How does a binder grip a helical surface where greasy side chains lie among acids, bases and amides? It has to cover the nonpolar groups while finding partners for the polar ones it takes away from water. That is the problem a nanobody faces on this target, a Bacillota nucleotidyl transferase of the AbiEii/AbiGii toxin family. The structures here are models, and each effect on binding comes from a calculated interface score rather than an experiment.

Target sequence: MKVQSIERTLADKIFAICDYYLQDNITRHSRHLYDIYKLLPLVPLDDTFKNLILEVRNIRATSPICPSANPNISISKLLRQIVEKQSYKTDYDTLTIGLLDEKIPYNTAITALLEIIKSNIFE

Starting nanobody: QVQLVESGGGLVQPRGSLRLSCAASGFVSDILLISWYRQAPGKEREMVSTIVFEFDSPNYSDSVKGRFTISRDNAKNTVYLHMNSLKPEDTAVYYCNALGLRQDPWGQGTQVTVSS

Computed backbone of the complex, before any changes:
């Protein structure tokens, strides 16, 4: 039995928050920000992960509900927009924070997105 | 703790210009981004512009794109909103807000009035 790796899970969640953002479907999905924050320290942002991102993008590109997988779309640009517009903040502060055992505020969770943007790993 | 103080509002004619300032003090190293919001009488507060400090990356609402410019002076811990080609519909109280690691402070607001 194959178990999805931590690395694949991180990549999938990055594409997912971009997809929800593109579809204006934010409600109840800000938990992904917390998950990305918790997963990022466990994943080396190296060439192996970059190759996995390409594989994940290719798989997701076959799905009509995964617009962020389109190779003409910049994941870094979408993540910048998500941060700049604070697109997930209200949902996170009203729904997600109450579900967490460890109360990680929105402001802390988005630092993971800033690190991913700076790494340029999704480009 | 971070404190924000807006200034630069006033009365201006249509097609005129103003520069708003948002001066930050306290633990300013905690600030991740600063946003300008505005609220016209009887309207909901709306985001106007944001600058993310790490990439110096500005963003603008569609209603102000091309007319307003956000900029930062790191030496003065101040963010500016340069407003050009002002219209009566830009009349509002303008607020700055910071998203910091520990808090999200708001300034007190500064009135901008564009009258014919």
């Amino acid at each position: 039995m194959k178990v999805q790796s931590i690395e694949r899970t991180l990549a999938d969640k990055i594409f997912a928050i971009c997809d929800y953002y593109l579809q204006d479907n934010i409600t109840r999905h800000s938990r992904h920000l917390y998950d990305i924050y918790k997963l990022l320290p466990l994943v080396p942002l190296d060439d192996t992960f970059k190759n996995l991102i390409l594989e994940v993008r290719n798989i997701r590109a076959t799905s009509p509900i995964c617009p962020s997988a389109n190779p003409n779309i910049s994941i870094s640009k979408l993540l910048r927009q998500i941060v700049e517009k604070q697109s997930y903040k209200t949902d996170y502060d009203t729904l997600t924070i109450g579900l967490l055992d460890e109360k990680i505020p929105y402001n802390t969770a988005i630092t993971a997105l800033l690190e991913i943007i700076k790494s340029n790993i999704f480009e | 703790q971070v404190q924000l103080v807006e200034s630069g509002g006033g009365l201006v004619q249509p097609r005129g210009s103003l520069r708003l300032s948002c001066a930050a003090s306290g633990f300013v190293s905690d600030i991740l981004l600063i946003s300008w919001y505005r609220q016209a009488p009887g309207k909901e507060r709306e985001m106007v512009s944001t600058i993310v400090f790490e990439f110096d990356s500005p963003n603008y609402s569609d209603s102000v794109k091309g007319r307003f410019t956000i900029s930062r002076d790191n030496a003065k811990n101040t963010v500016y909103l340069h407003m050009n080609s002002l219209k009566p519909e830009d009349t509002a109280v303008y607020y700055c807000n910071a998203l910091g690691l520990r808090q999200d402070p708001w300034g007190q607001g500064t009135q901008v009035t564009v009258s014919s």

Numbering runs sequentially along each chain, not by an antibody scheme. Every mutation is in the nanobody, and each design is built from and compared with the best design so far.

What does Phe55→Trp do in CDR2? Predicted affinity is about the same. Phenylalanine rests against the target's Arg80, Leu114 and Ile117. Tryptophan keeps these contacts, reaches target Val83 and Glu84, and hydrogen-bonds to the latter. The larger ring fits, but its extra contacts bring no net gain, and it is not kept.

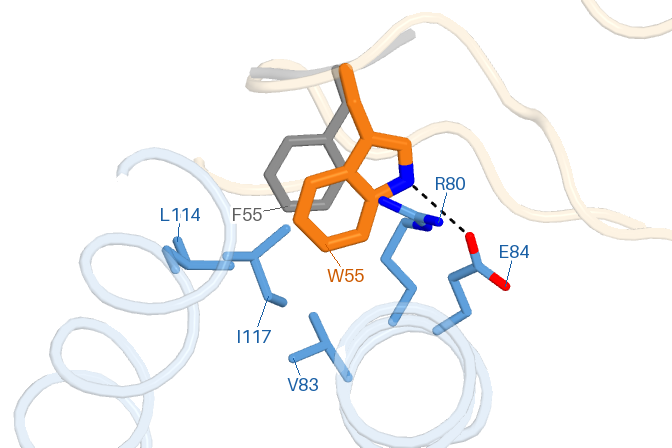
Phe55→Trp beside Arg80, Val83, Glu84, Leu114 and Ile117, with the old side chain gray, the new one orange and target residues blue. Here and below, any dashes link polar atoms that lie close in one sampled model; the discussion ignores those that don't recur across predictions.

How does Asp104→Trp fare in CDR3? It scores far below the starting design. Aspartate forms a salt bridge with target Lys89 and a hydrogen bond with target Asn107, whereas the variant cannot be placed reliably. A bulky, neutral ring is probably a poor substitute for a carboxylate facing a lysine.

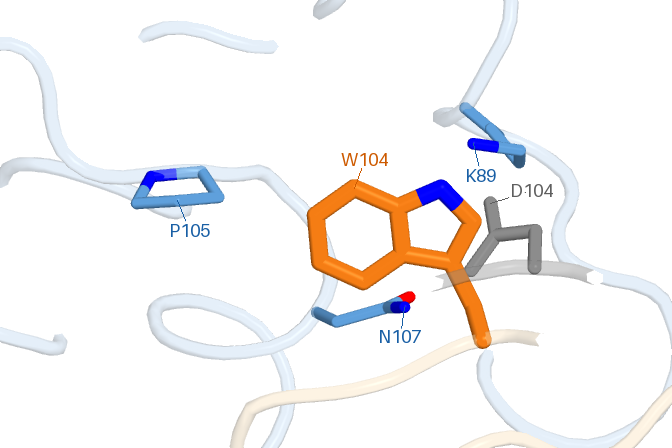
Asp104→Trp with target Lys89, Pro105 and Asn107.

What follows from Thr50→Arg in CDR2? Predicted affinity is much lower. Threonine lies against target Glu84 and hydrogen-bonds to its backbone; with arginine, no dependable binding mode emerges. An opposite charge may look attractive, but so close an approach to the backbone probably leaves little room for a long side chain.

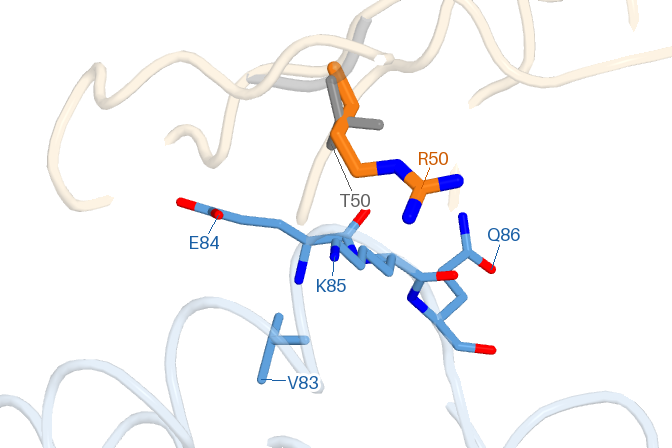
Thr50→Arg overlaid on the earlier pose, with target Val83, Glu84, Lys85 and Gln86.

Does Pro58→Thr in CDR2 matter? The score is essentially unchanged. Either residue only grazes target Glu84, and the neighboring nanobody Asn59 loses its hydrogen bond to that glutamate. Proline stays.

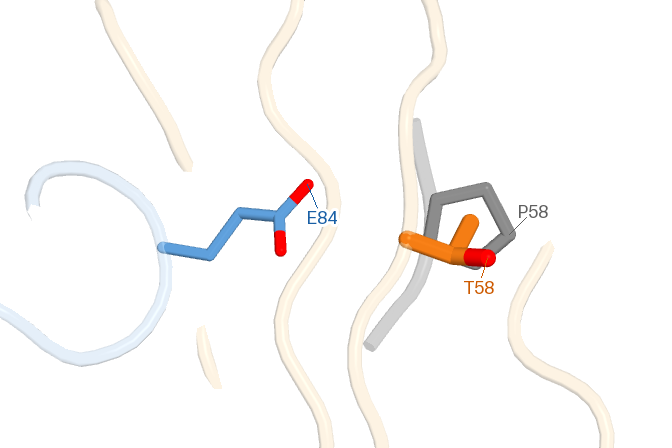
Pro58→Thr next to target Glu84.

What about Gln103→Asn in CDR3? This design scores level with the start. Both amides merely brush target Asn107, so shortening the side chain has little to disturb. Nanobody Leu32 gains a contact with Asn107, but the mutation is not retained.

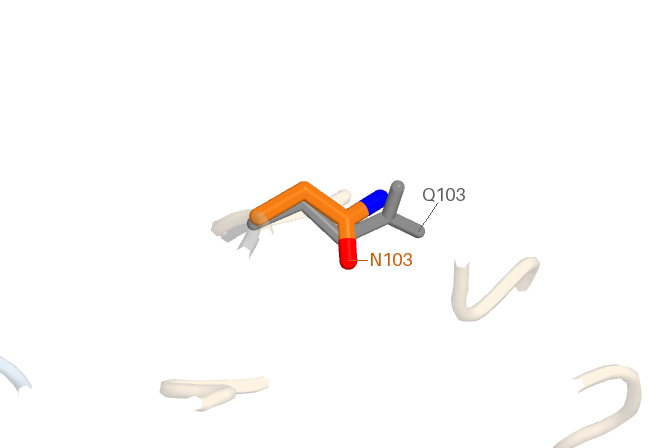
Gln103→Asn, with no target residue near enough to draw.

What happens with Phe55→Leu + Asn59→Tyr in CDR2? Predicted affinity is higher, and this becomes the best design so far. Leucine keeps phenylalanine's contacts with target Arg80, Leu114 and Ile117. Tyrosine gives up asparagine's hydrogen bond to target Glu84 but lies against both Glu84 and Lys85, whose carbon stems can support a ring.

Elsewhere, nanobody Val52 gains target Val83, and target Gln86 exchanges its contact with nanobody Leu99 for one with Met47. Better packing may explain the gain, though this design cannot divide the credit between its mutations.

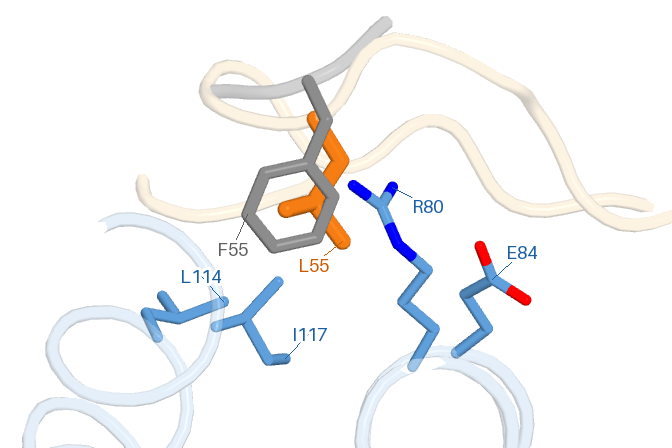
Phe55→Leu with target Arg80, Glu84, Leu114 and Ile117.

How does Pro58→Thr behave in this new setting? It is superior by the score and is carried forward. Position 58 still hardly reaches target Glu84, while nanobody Met47 loses target Gln86 and Leu55 loses target Arg80. These contacts do not explain the improvement. Removing proline may let the backbone settle around its new neighbors, which would account for the same mutation being neutral earlier.

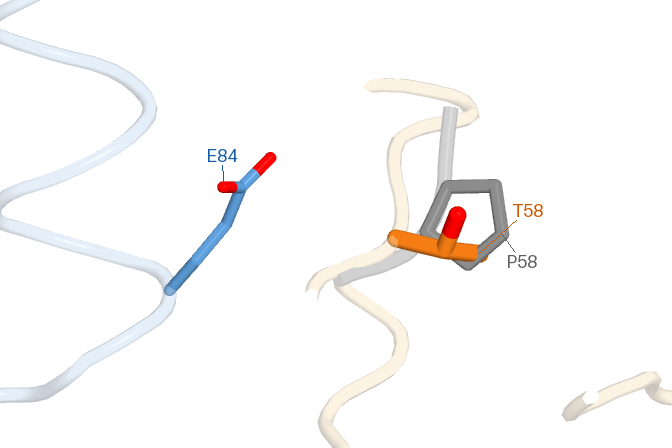
Pro58→Thr beside target Glu84.

What is the effect of Leu33→Phe + Ser35→Ala in CDR1? The pair is predicted to destabilize the complex greatly. Leucine skims target Val83 and Gln86, and serine skims Gln86. Phenylalanine now presses on Gln86, as does nanobody Met47, while alanine makes no lasting contact. Nanobody Thr50 no longer packs against target Glu84, so the gains may come at the expense of the CDR2 fit. Neither mutation can be blamed alone.

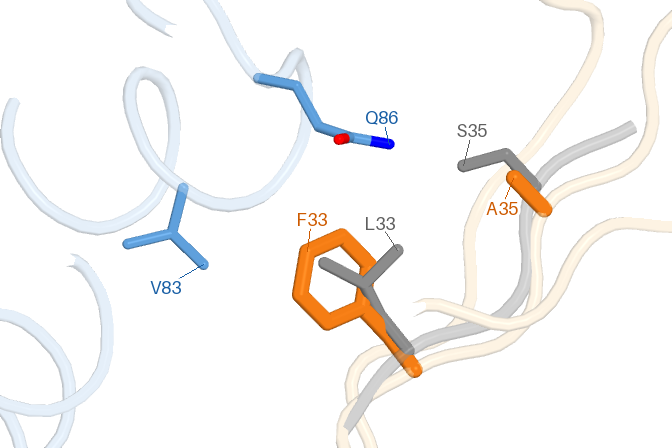
Leu33→Phe + Ser35→Ala with target Val83 and Gln86.

What does the reversal Leu55→Phe show? It scores below the best design so far. Leucine by now touches target Leu114, Ile117 and Lys118, and phenylalanine retains only the last two. This isolates a preference for leucine in the present setting, perhaps because its branched shape suits the patch better than a flat ring.

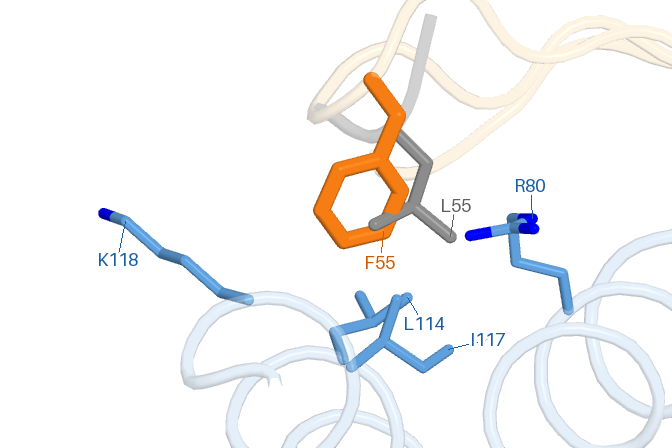
Leu55→Phe with target Arg80, Leu114, Ile117 and Lys118.

How does Asp104→Glu compare? It is predicted to stabilize the complex and is kept. Glutamate preserves the salt bridge to target Lys89 and the hydrogen bond to target Asn107, and also packs against Asn107. The extra methylene seems to add contact without sacrificing either polar interaction.

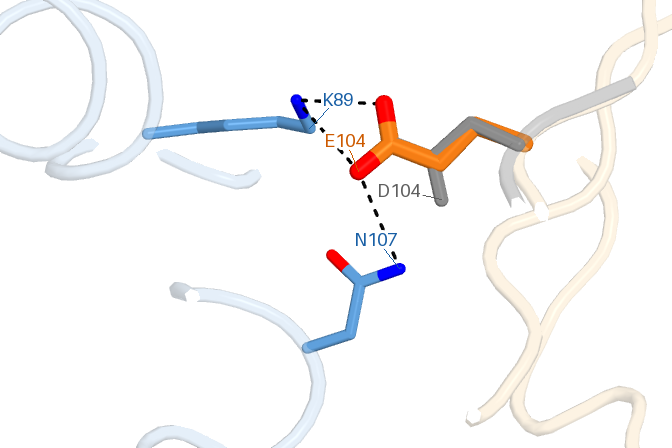
Asp104→Glu with target Lys89 and Asn107.

Where does Leu99→Asn in CDR3 lead? Predicted affinity is far lower. Leucine sits against target Tyr106 and Asn107, whereas asparagine hydrogen-bonds to target Thr108 with the nanobody docked differently. The two side chains are similar in size, so leucine's nonpolar character probably helps hold the original arrangement.

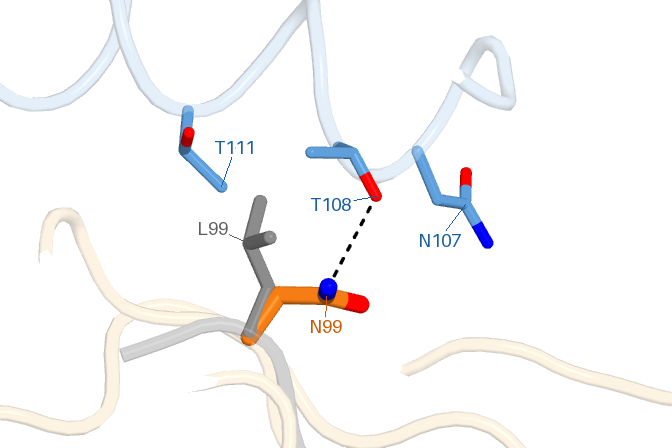
Leu99→Asn with target Asn107, Thr108 and Thr111, the old binder overlaid on the new pose.

What comes of Thr50→Pro + Tyr59→Pro? The design is markedly inferior by the score, and its placement is uncertain. The pair removes threonine's hydrogen bond to the target Glu84 backbone and the ring that covers target Glu84 and Lys85. Prolines could also distort the strands around CDR2, and the two effects cannot be separated here.

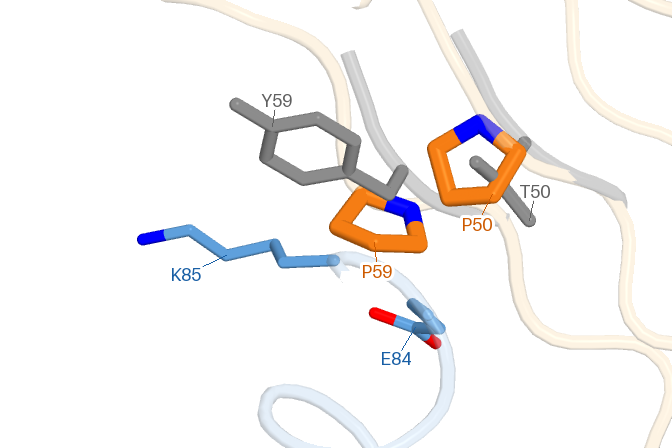
Thr50→Pro + Tyr59→Pro overlaid on the earlier pose, with target Glu84 and Lys85.

How does Leu55→Tyr + Glu104→Arg perform? It scores far below the best design so far and yields no trustworthy pose. Tyrosine replaces the leucine on target Leu114, Ile117 and Lys118, while arginine puts a positive charge where glutamate pairs with target Lys89. Repulsion is a plausible cause, but tyrosine may contribute too.

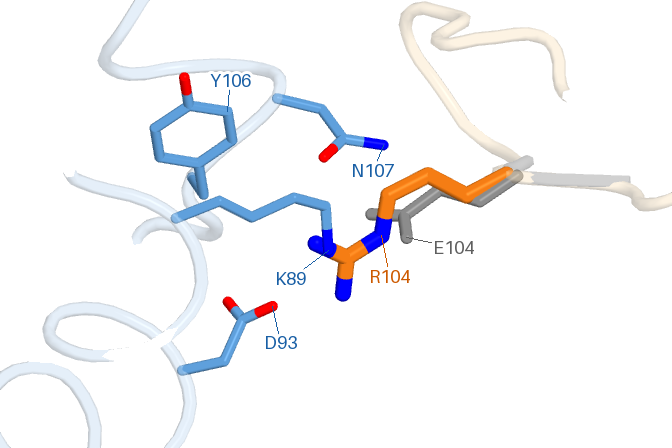
Glu104→Arg overlaid on the earlier pose, with target Lys89, Asp93, Tyr106 and Asn107.

What does Leu55→Met change? Predicted affinity is lower. Methionine touches the same target residues, Leu114, Ile117 and Lys118, so the contacts alone give no reason. Its unbranched, more flexible chain may fit less snugly or cost more to hold still.

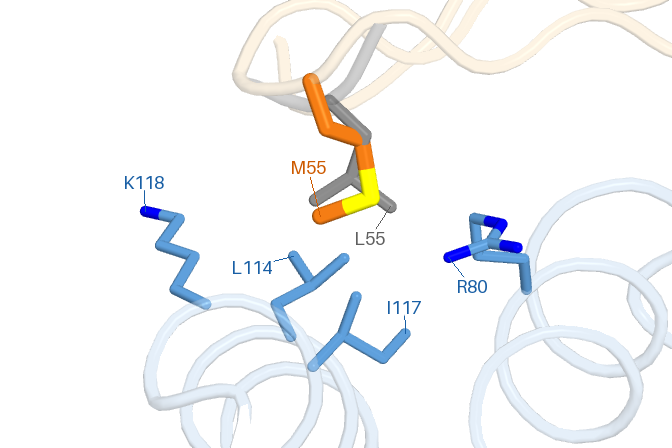
Leu55→Met with target Arg80, Leu114, Ile117 and Lys118.

What results from Ser57→Asn + Leu101→Tyr, in CDR2 and CDR3? The design is far inferior by the score. Serine hydrogen-bonds to target Glu84, and asparagine bonds to both Glu84 and Arg80. Leu101 only grazes target Asn107 and Thr111, while tyrosine leans on Thr111 and bonds to Asn107 through its own backbone. Meanwhile nanobody Glu104 loses its hydrogen bond to Asn107. New bonds need not compensate for a disturbed arrangement, although the responsible mutation is unclear.

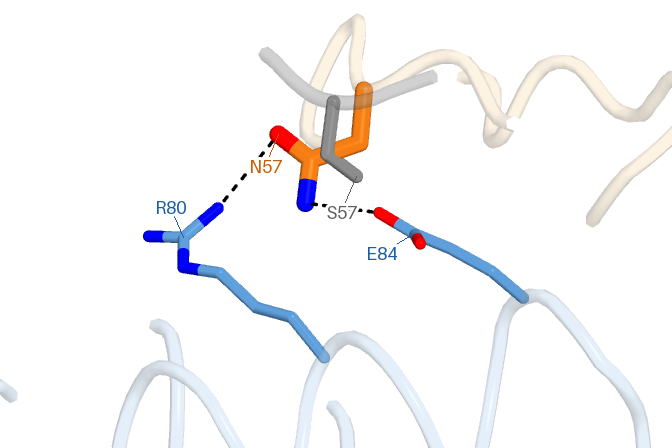
Ser57→Asn with target Arg80 and Glu84.

And Ser57→Asn + Leu99→Tyr? Predicted affinity is again much lower, and the model finds no convincing way to dock it. Both serine's bond to target Glu84 and leucine's fit against target Tyr106 and Asn107 are at stake. Either larger side chain might crowd its site. Asn57 is shared with the previous design, which makes it suspect without isolating it.

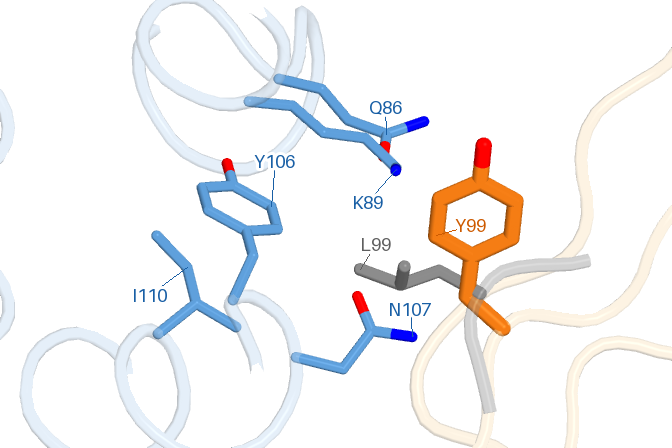
Leu99→Tyr with target Gln86, Lys89, Tyr106, Asn107 and Ile110.

What does Ser57→Tyr do by itself? It is predicted to destabilize the complex substantially. The ring contacts target Arg80, Glu84 and Ile117, but serine's hydrogen bond to Glu84 is gone. Nanobody Val52 also loses target Val83, and Leu55 loses target Leu114. The added bulk appears to pry its neighbors off their hydrophobic partners.

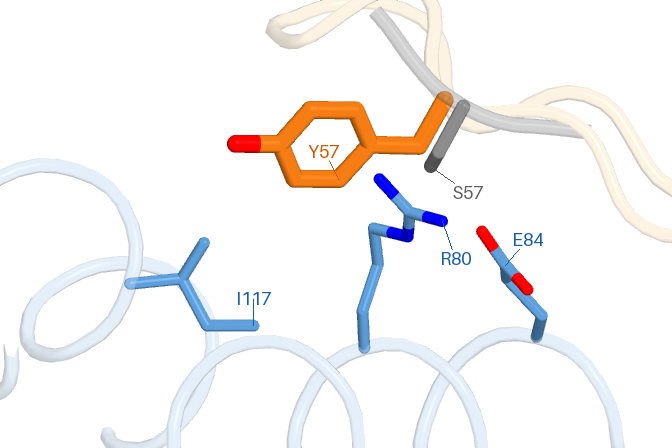
Ser57→Tyr with target Arg80, Glu84 and Ile117.

How does Asn97→Leu in CDR3 fare? It scores far below the best design so far. Asparagine makes only glancing contact with target Gln86; leucine has no stable partner, and the nanobody binds in another arrangement. So faint a contact does not explain the loss, but asparagine may help shape the base of CDR3.

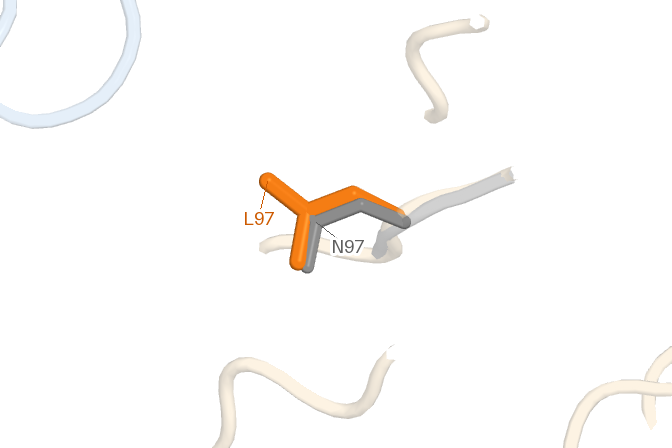
Asn97→Leu, the old binder overlaid on the new pose, with no target residue near enough to draw.

What happens with Leu99→Gly? Predicted affinity is far lower. The packing on target Tyr106 and Asn107 disappears, and glycine just brushes target Thr111 in an altered pose. As with asparagine here, losing the hydrophobic side chain seems to unseat CDR3.

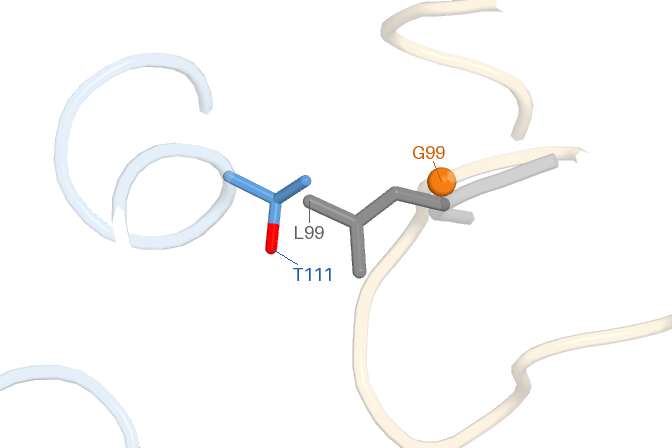
Leu99→Gly with target Thr111, the old binder overlaid on the new pose.

The best design overall carries Phe55→Leu + Pro58→Thr + Asn59→Tyr + Asp104→Glu. It scores far above the start, and its interface is modelled with confidence.

Final nanobody: QVQLVESGGGLVQPRGSLRLSCAASGFVSDILLISWYRQAPGKEREMVSTIVFELDSTYYSDSVKGRFTISRDNAKNTVYLHMNSLKPEDTAVYYCNALGLRQEPWGQGTQVTVSS

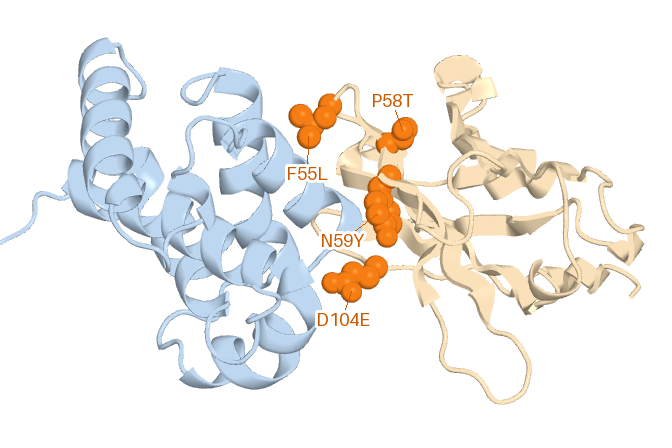
The final complex, with the target pale blue, the nanobody pale orange and the side chains that differ from the start as orange spheres.

What, then, does this target want? Around its Glu84, the predictions favor small hydroxyl-bearing residues at nanobody positions 50 and 57, with Val52 against target Val83 and Met47 against target Lys85. Tyr59 covers the target's Glu84 and Lys85, and threonine scores above proline at 58 once Leu55 and Tyr59 are present. On the target's Leu114, Ile117 and Lys118, leucine at 55 is preferred to phenylalanine or methionine, beside a salt bridge from nanobody Glu54 to Lys118.

In CDR3, the predictions favor hydrophobic Leu99 against target Tyr106 and Asn107, next to a backbone hydrogen bond from Gly100 to Asn107. Position 104 does best with an acid that meets target Lys89 and Asn107, glutamate more so than aspartate. They disfavor bulk at 50 or 57, asparagine or glycine at 99, loss of the negative charge at 104, and leucine in place of Asn97. Added contacts are no guarantee of higher predicted affinity, especially when they displace existing ones.